# Covering a Helical Face with a Nanobody

## The surface and the starting binder

The binder covers a helical face of the target, an ABM domain-containing protein from Alphaproteobacteria. The middle of this face is greasy, and charged and polar side chains surround it. The binder is a nanobody, a single antibody domain that reaches its target mainly through three loops, CDR1, CDR2 and CDR3.

Target sequence: MYARIAEFQSTSKVNCDMIIAFFQNVMIPRNIKNGQLSCEVYRVSETTGFVISSFKNKADATKVMKIMADELNEVKGNTKIKLIEGERIFRIDQ

Starting binder sequence: DVQLVESGGGLVQPGGSLRLSCAASESISKIYFLAWYRQGPGEQRELVAVITKYGLAKYADSVKGRFTISRDNAKNMVYLLMSNLRPEDTAVYYCNRLGREPWGQGTQVTVSS

In silico complex, binder last:
Amino acid sequence: MYARIAEFQSTSKVNCDMIIAFFQNVMIPRNIKNGQLSCEVYRVSETTGFVISSFKNKADATKVMKIMADELNEVKGNTKIKLIEGERIFRIDQ
Amino acid sequence: DVQLVESGGGLVQPGGSLRLSCAASESISKIYFLAWYRQGPGEQRELVAVITKYGLAKYADSVKGRFTISRDNAKNMVYLLMSNLRPEDTAVYYCNRLGREPWGQGTQVTVSS
């Protein structure tokens, strides 16, 4: 199991609303069809949030990154994005 | 670079309506984000509406419910339909690729009794 966290910060509330809606309605559905297992979107403030994406392995995470590269570049024109990713080394459920 | 030219501004009374147009020099069908900004006297340019190439739109709270952004990819046009206009909507309006250079000359909207 492999995860990617994307932190985002937009320049305005309306831009943040658009970026979140673009994630939810365009990028995430396509990414799920192309090997992403799950996605959670979190809002932190009017202009900030983060996305948690899960994949079976690093290869699938890399494939999805290539598929969304152009869209991500367009988003970065008005939104700062920081990415971290890694292997799951522990899981426990209640 | 695509050139975006704004038109349709003018003088309107409070409560009136106006439709702004934006003509693109090239196809807009592949442009992910198109937006309307405005800049009032002594103010910074602010984003008021944004639309994706798939038709998804978002609005600033100050214009929500009164303004409608749309795009016609076949005609290479972007529109802003403004209704229930207020004096605070007085500004130069710009059509733009979500904050990217270059900016057009804009179109003046003046809401005054």
């Amino acid at each position: 199991m492999y995860a990617r966290i994307a932190e985002f910060q937009s320049t305005s509330k309306v831009n943040c609303d658009m970026i979140i809606a673009f994630f939810q309605n365009v990028m995430i559905p396509r990414n799920i069809k192309n090997g992403q297992l799950s996605c959670e979107v979190y809002r932190v403030s009017e202009t900030t949030g983060f996305v948690i994406s899960s994949f079976k392995n690093k290869a699938d995470a890399t494939k999805v990154m290539k598929i969304m590269a152009d869209e991500l570049n367009e988003v970065k024109g008005n939104t700062k994005i920081k990415l971290i990713e890694g292997e799951r080394i522990f899981r426990i459920d209640q | 670079d695509v050139q975006l030219v704004e038109s349709g501004g003018g003088l309107v009374q409070p409560g009136g309506s106006l439709r702004l147009s934006c003509a693109a020099s090239e196809s807009i069908s592949k442009i992910y984000f198109l937006a309307w900004y405005r800049q009032g006297p002594g103010e910074q340019r602010e984003l008021v509406a944004v639309i994706t190439k798939y038709g998804l739109a978002k609005y600033a709270d100050s214009v929500k419910g009164r303004f409608t952004i749309s795009r016609d990819n076949a005609k290479n046009m972007v529109y802003l339909l403004m209704s229930n206009l207020r004096p605070e909507d007085t500004a130069v309006y710009y059509c733009n690729r979500l904050g990217r250079e270059p900016w057009g000359q804009g179109t003046q909207v003046t809401v005054s009794s």

Residues are numbered sequentially along each chain, not by an antibody scheme. On the target, M18, I19, A21, F22 and V26 supply much of the greasy surface, with K13 and D17 nearby; E71, E74 and N78 add charge and polarity from another helical stretch. On the binder, F33 of CDR1 and V50, T52, Y54 and L56 of CDR2 pack on the greasy part. R97 and R100 of CDR3 form salt bridges with E74, and the framework residue D61 forms one with K13.

Structures and outcomes alike are computed, not measured: each effect reflects how a structure prediction model scores the interface. Each mutant is built on the incumbent, the best design so far, and its replacements are kept only if it outranks that design.

## CDR2 beside M18 and D17

The first mutant carries L56→V, in CDR2. It scores far below the starting design, which remains the incumbent. L56 packs on the target's M18 and A21. With V56 the model settles on no trustworthy placement, so the new contacts cannot be read. Valine is shorter than leucine, and the likely cost is lost reach toward those two residues.

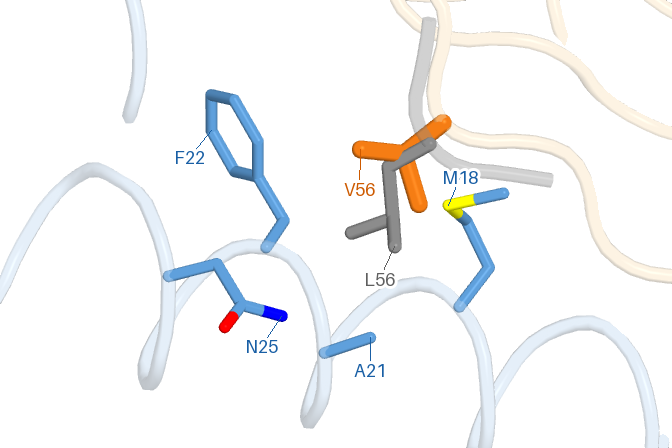
Close-up of L56→V, with the old side chain in gray, the new one in orange and the target's M18, A21, F22 and N25 in blue. These views use one predicted model apiece and draw its polar contacts as dashes; the text goes by what most predictions agree on, which may be fewer bonds.

The next mutant pairs K58→V in CDR2 with R100→K in CDR3. It ranks worse than the incumbent, and neither replacement is kept. K58 lies against the target's D17 and M18; V58 keeps M18, adds A21 and loses D17. K100 preserves the salt bridge with E74. Elsewhere, L47 loses N15 and L56 loses M18. Giving up a positive charge beside the acidic D17 may contribute, but the pair was not separated.

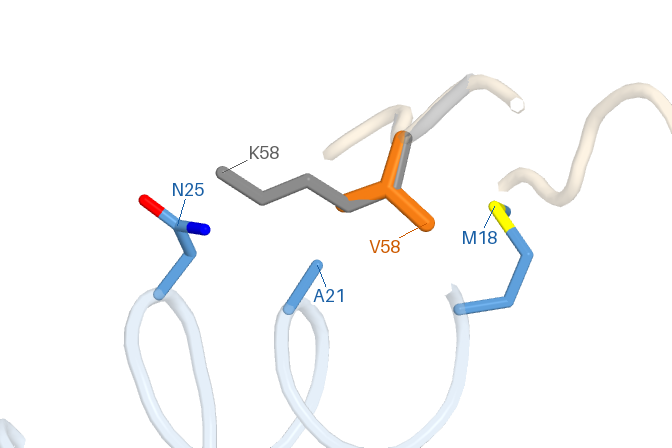
Close-up of K58→V, with the old binder laid onto the new pose and the target's M18, A21 and N25 drawn.

## CDR1 over the greasy center

Here F33→M in CDR1 is joined by Y59→D at the end of CDR2. By the model, this mutant is far less likely to bind than the incumbent, which stands. F33 packs on a broad set of target residues, M18, I19, F22, E74 and V75, whereas Y59 only grazes V14. Neither new side chain is placed reliably. Methionine lacks the aromatic ring of phenylalanine, and aspartate brings a charge to the edge of a greasy residue; either could matter, and the result cannot be divided between them.

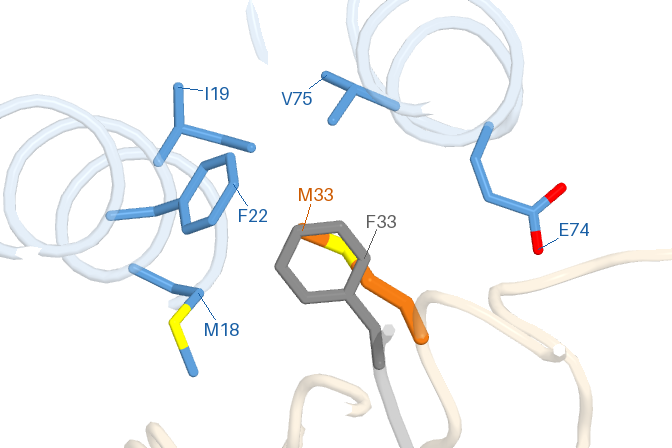
Close-up of F33→M with the target's M18, I19, F22, E74 and V75.

The following mutant tests position 33 alone, with F33→Y. The modelled interface deteriorates greatly, and F33 stays in the incumbent. Y33 still packs on M18, I19 and V75 but no longer on F22 or E74. Tyrosine keeps the ring and adds a polar hydroxyl, which probably suits this largely greasy pocket poorly.

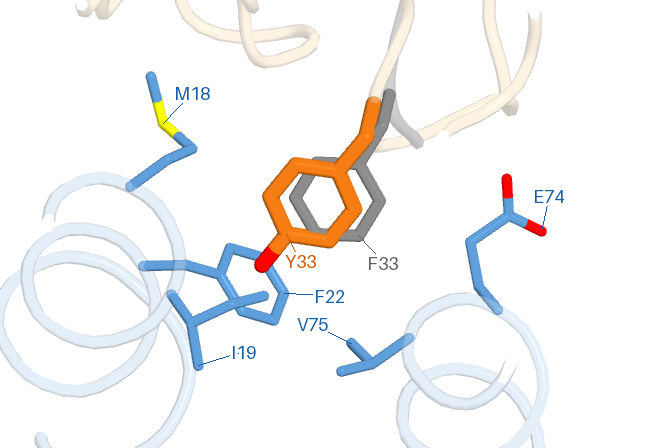
Close-up of F33→Y with the target's M18, I19, F22, E74 and V75.

## The middle of CDR2

T52→M replaces a small, partly polar CDR2 residue with a longer, greasy one. The mutant ranks better than the starting design and becomes the incumbent, so M52 is carried forward. T52 packs on the target's M18 and F22; M52 holds both and adds A21. In exchange, Y54 loses F22, and L56 loses its firm packing on M18 and A21. The likely gain is a larger greasy side chain against a greasy surface.

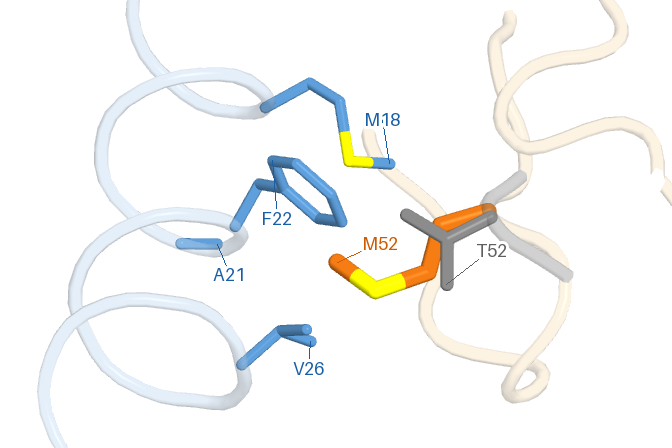
Close-up of T52→M with the target's M18, A21, F22 and V26.

Two CDR2 replacements now arrive together, Y54→G and Y59→I. This mutant is superior by the score, and both are kept alongside M52. Y54 packs on V26, and G54, having no side chain, makes no lasting contact with the target. I59 touches V14 as lightly as Y59 did. Around them, M52 picks up V26 while dropping A21, and the framework residue A60 now packs on V14. Removing the bulky tyrosine may make room for M52 to reach V26, though the share owed to each replacement is unknown.

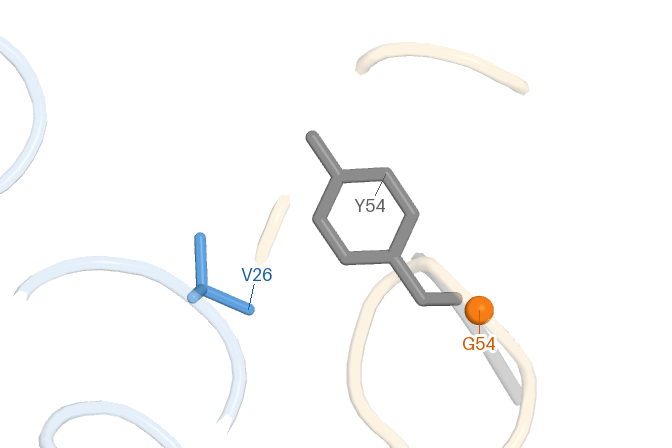
Close-up of Y54→G with the target's V26.

Position 56 returns with L56→I. The mutant scores about level with the incumbent, which keeps its leucine. In this background L56 only brushes M18, A21 and N25, while I56 packs on N25. Isoleucine has the same number of carbons as leucine and is just as greasy, a plausible reason for so little change.

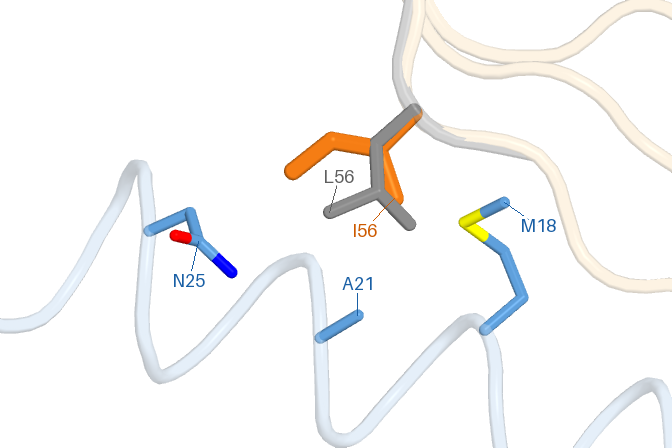
Close-up of L56→I with the target's M18, A21 and N25.

## CDR3 beside E74 and N78

In CDR3, L98→I is combined with R100→A. The mutant ranks far worse than the incumbent, and both replacements are dropped. I98 packs on the target's N78 just as L98 does. A100, by contrast, has no charge and no steady contact, so the salt bridge between R100 and E74 disappears; F33 also loses I19. The missing salt bridge is the clearest suspect, but the paired design leaves some doubt.

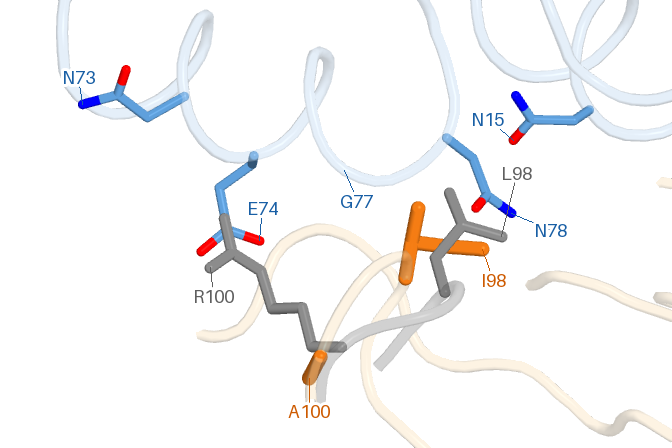
Close-up of L98→I and R100→A with the target's N15, N73, E74, G77 and N78.

## The charged end of CDR2

A57→K and K58→D place a new positive charge and a new negative one side by side in CDR2. The result is much inferior by the score, and the incumbent is unchanged. Beforehand, A57 makes only light contact with M18, while K58 packs on D17 and M18. The model gives neither new residue a dependable position. D58 would bring a negative charge toward the target's own D17, a likely source of repulsion, although K57 may also contribute.

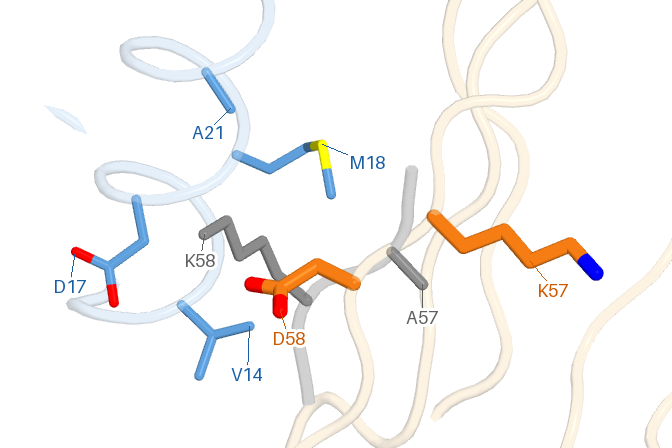
Close-up of K58→D and A57→K with the target's V14, D17, M18 and A21.

## CDR1 and CDR3 around E74

The next mutant joins Y32→S in CDR1 to R100→E in CDR3. It falls far below the incumbent, and neither replacement survives. Y32 packs on F22, E71 and E74. S32 keeps F22 and forms hydrogen bonds with E74 through both its backbone and its side chain, but its packing on E71 and E74 is gone. E100 has no steady contact where R100 had a salt bridge with E74. New contacts, M52 with A21 and a salt bridge from K53 to E71, do not rescue the score. Putting a negative charge near E74 probably hurts, with the smaller S32 a possible second cause.

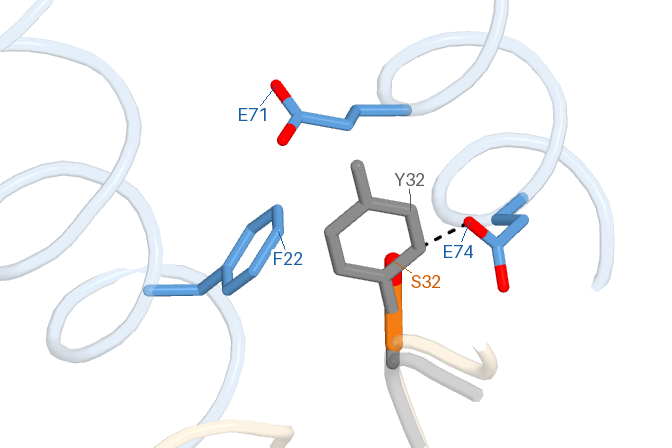
Close-up of Y32→S with the target's F22, E71 and E74.

G99→N changes the CDR3 residue between L98 and R100. This mutant is more likely to bind than the incumbent, by the model, and N99 is carried forward. G99 makes no steady contact with the target; N99 lightly touches G77 and N78. F33 meanwhile loses its packing on E74. A polar side chain near the polar N78 is chemically reasonable, but such slight contacts explain the gain only in part.

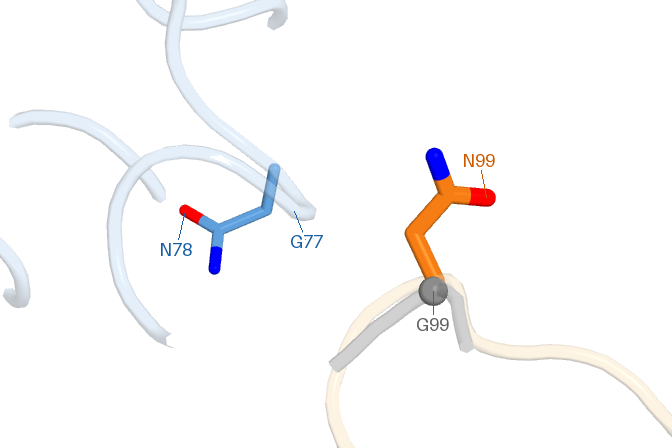
Close-up of G99→N with the target's G77 and N78.

## CDR2 and CDR1 across the helical face

With L56→F, an aromatic ring enters CDR2. The modelled interface deteriorates sharply, and L56 remains. F56 packs on A21 alone, where L56 lightly touches M18, A21 and N25. The side chain of R100 gains a hydrogen bond to the backbone of N73, and K64 moves away from the like charge of K13, yet the score still drops. Phenylalanine is probably too bulky for this spot.

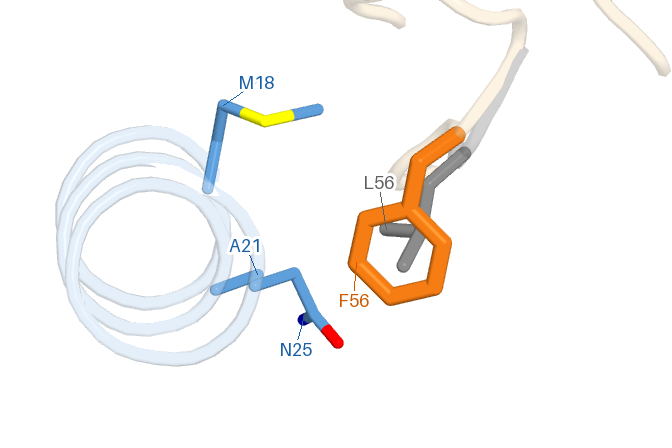
Close-up of L56→F with the target's M18, A21 and N25.

Y32→N in CDR1 is then tried with I51→K in CDR2. The mutant ranks far behind the incumbent, which holds its place. N32 packs on F22 and E74 and hydrogen-bonds to E74, but loses E71. I51 has only a light touch on M18, and K51 has no steady contact at all. The changes spread: F33 gains E74 and V75 but loses I19, and M52 gains A21 but loses M18 and V26. A charged lysine in place of a greasy residue may be disruptive, though the loss of the tyrosine ring could be equally to blame.

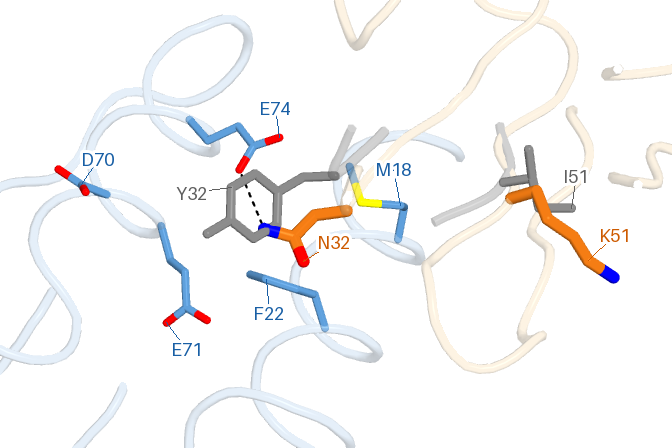
Close-up of Y32→N and I51→K with the target's M18, F22, D70, E71 and E74.

K58→P tests position 58 by itself. It scores far below the incumbent, and K58 is retained. K58 packs on D17 and M18, while P58 receives no reliable placement. Proline has neither the length nor the positive charge that lysine offers beside D17, which probably accounts for some of the loss.

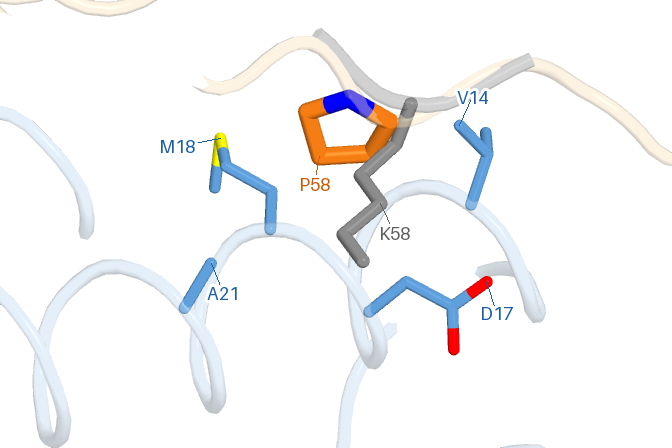
Close-up of K58→P with the target's V14, D17, M18 and A21.

Another CDR2 pair follows, M52→L with K58→R. By the model it is much less likely to bind, and the incumbent keeps both original residues. L52 holds M18 and F22 but loses V26. R58 retains its positive charge and the same contacts, D17 and M18, while F33 regains E74. The shorter reach of leucine is one plausible cause; a contribution from the bulkier arginine cannot be excluded.

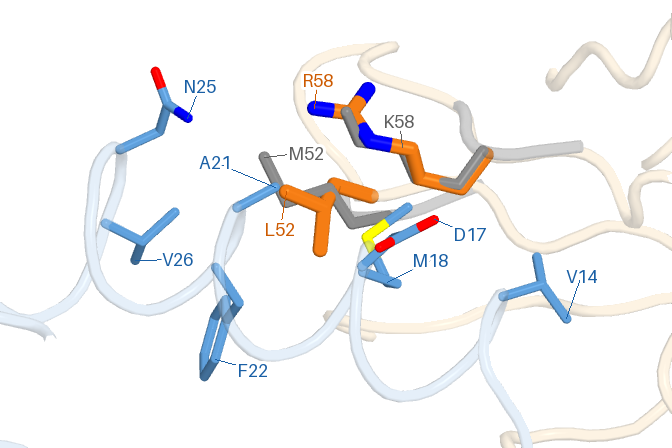
Close-up of M52→L and K58→R with the target's V14, D17, M18, A21, F22, N25 and V26.

## L98 and F33 together

L98→N puts a polar side chain in CDR3. The mutant ranks worse than the incumbent, and L98 stays. L98 packs on N78; N98 instead hydrogen-bonds to N78 and, through its side chain, to the backbone of E74. F33 also packs on E74 again. Polar contacts are gained, so the likely price is the greasy bulk of leucine.

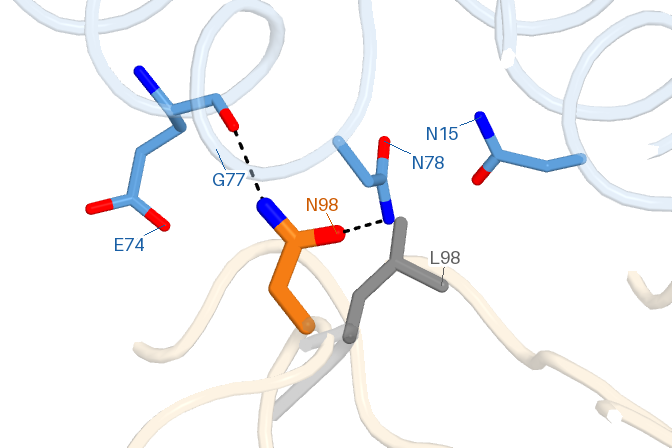
Close-up of L98→N with the target's N15, E74, G77 and N78.

F33→H and L98→V alter CDR1 and CDR3 at once. The score drops far below the incumbent's, and neither replacement is adopted. F33 packs on M18, I19 and F22, and L98 on N78; both new side chains lack a trustworthy pose. Histidine is more polar than phenylalanine and valine is smaller than leucine, so either may weaken the predicted packing.

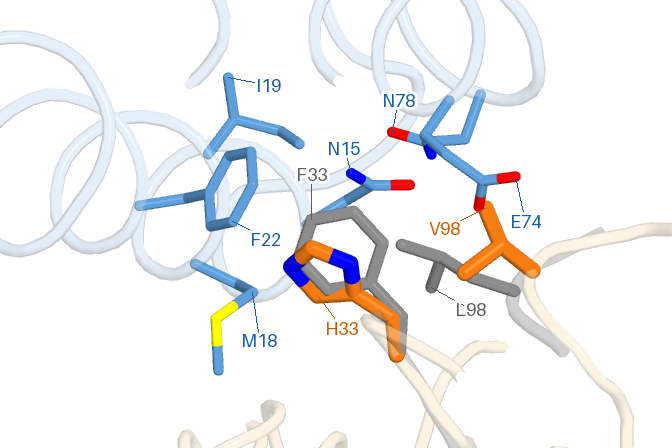
Close-up of F33→H and L98→V, with the mutant laid onto the earlier design's pose and the target's N15, M18, I19, F22, E74 and N78 drawn.

## I51, F33 and A57

I51→T is a single replacement in CDR2. It is far inferior by the score, and I51 remains. The contacts do not explain this: T51 touches M18 as lightly as I51 did, while F33 gains E74, Y37 gains a hydrogen bond to N78, and N99 packs on N78. Threonine is more polar than isoleucine, which may matter within the binder itself.

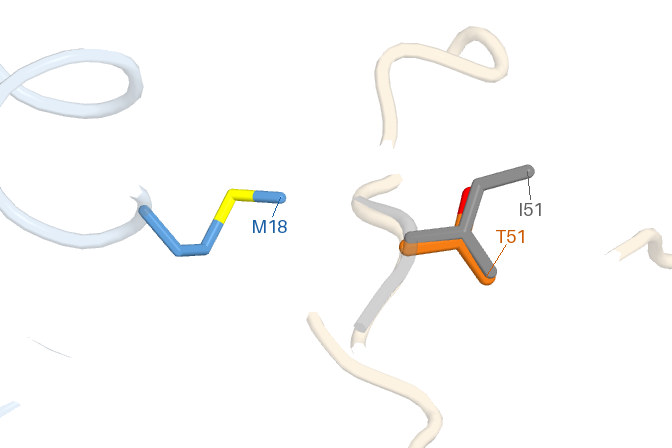
Close-up of I51→T with the target's M18.

F33→Y comes back, now with A57→Y in CDR2. The modelled interface is again far worse, and the incumbent stands. Y33 packs on M18, F22, E74 and V75 but loses I19, and Y57 only skims M18, as A57 does. L56 gains A21, M52 loses V26, and K64 leaves the vicinity of K13. The added hydroxyl at position 33 is again a reasonable suspect, with Y57 a possible contributor.

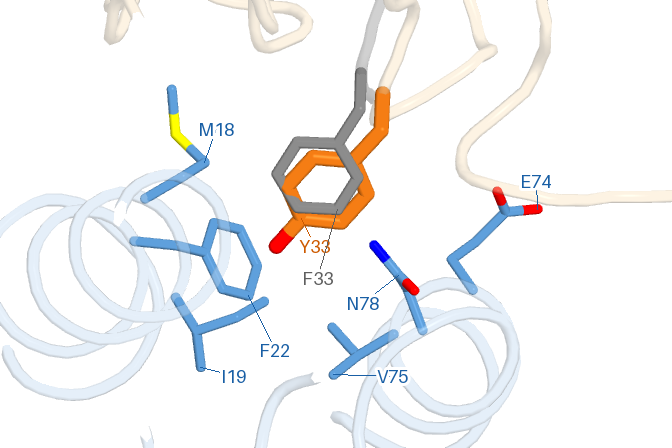
Close-up of F33→Y with the target's M18, I19, F22, E74, V75 and N78.

## The best design and what this target wants

The best design carries T52→M, Y54→G, Y59→I and G99→N, and ranks far better than the starting binder.

Final binder sequence: DVQLVESGGGLVQPGGSLRLSCAASESISKIYFLAWYRQGPGEQRELVAVIMKGGLAKIADSVKGRFTISRDNAKNMVYLLMSNLRPEDTAVYYCNRLNREPWGQGTQVTVSS

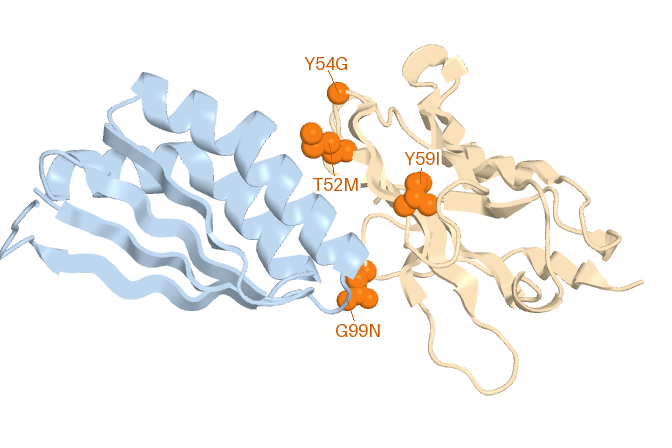
The whole final complex, with the target in pale blue, the binder in pale orange and the side chains that differ from the start as orange spheres.

The predictions favor a greasy center with well-placed charges around it. Position 33 wants phenylalanine: tyrosine fails alone, and methionine and histidine fail in pairs. Position 52 favors methionine, which outranks threonine and reaches M18, F22 and V26; leucine does poorly, but only alongside K58→R. Position 56 accepts leucine or isoleucine, while valine appears too short and phenylalanine too bulky. I51 should stay greasy even though it hardly touches the target.

At position 58, lysine beside D17 is the safest choice. Proline fails alone, and valine, aspartate and arginine all appear in losing pairs. In CDR3, leucine at 98 is favored over asparagine, and asparagine at 99 over glycine. Arginine at 100 pairs with E74; losing or reversing its charge accompanies large drops, always with a second replacement present. Y32 likewise looks worth keeping, though its replacements were never tested alone.

Glycine at 54 and isoleucine at 59 are favored as a pair, so their separate merits remain open. The salt bridge between D61 and K13 and the like charges of K64 and K13 were never tested directly. Above all, the predictions advise against polar groups at position 33, negative charge facing D17 or E74, and trading greasy packing for hydrogen bonds at position 98.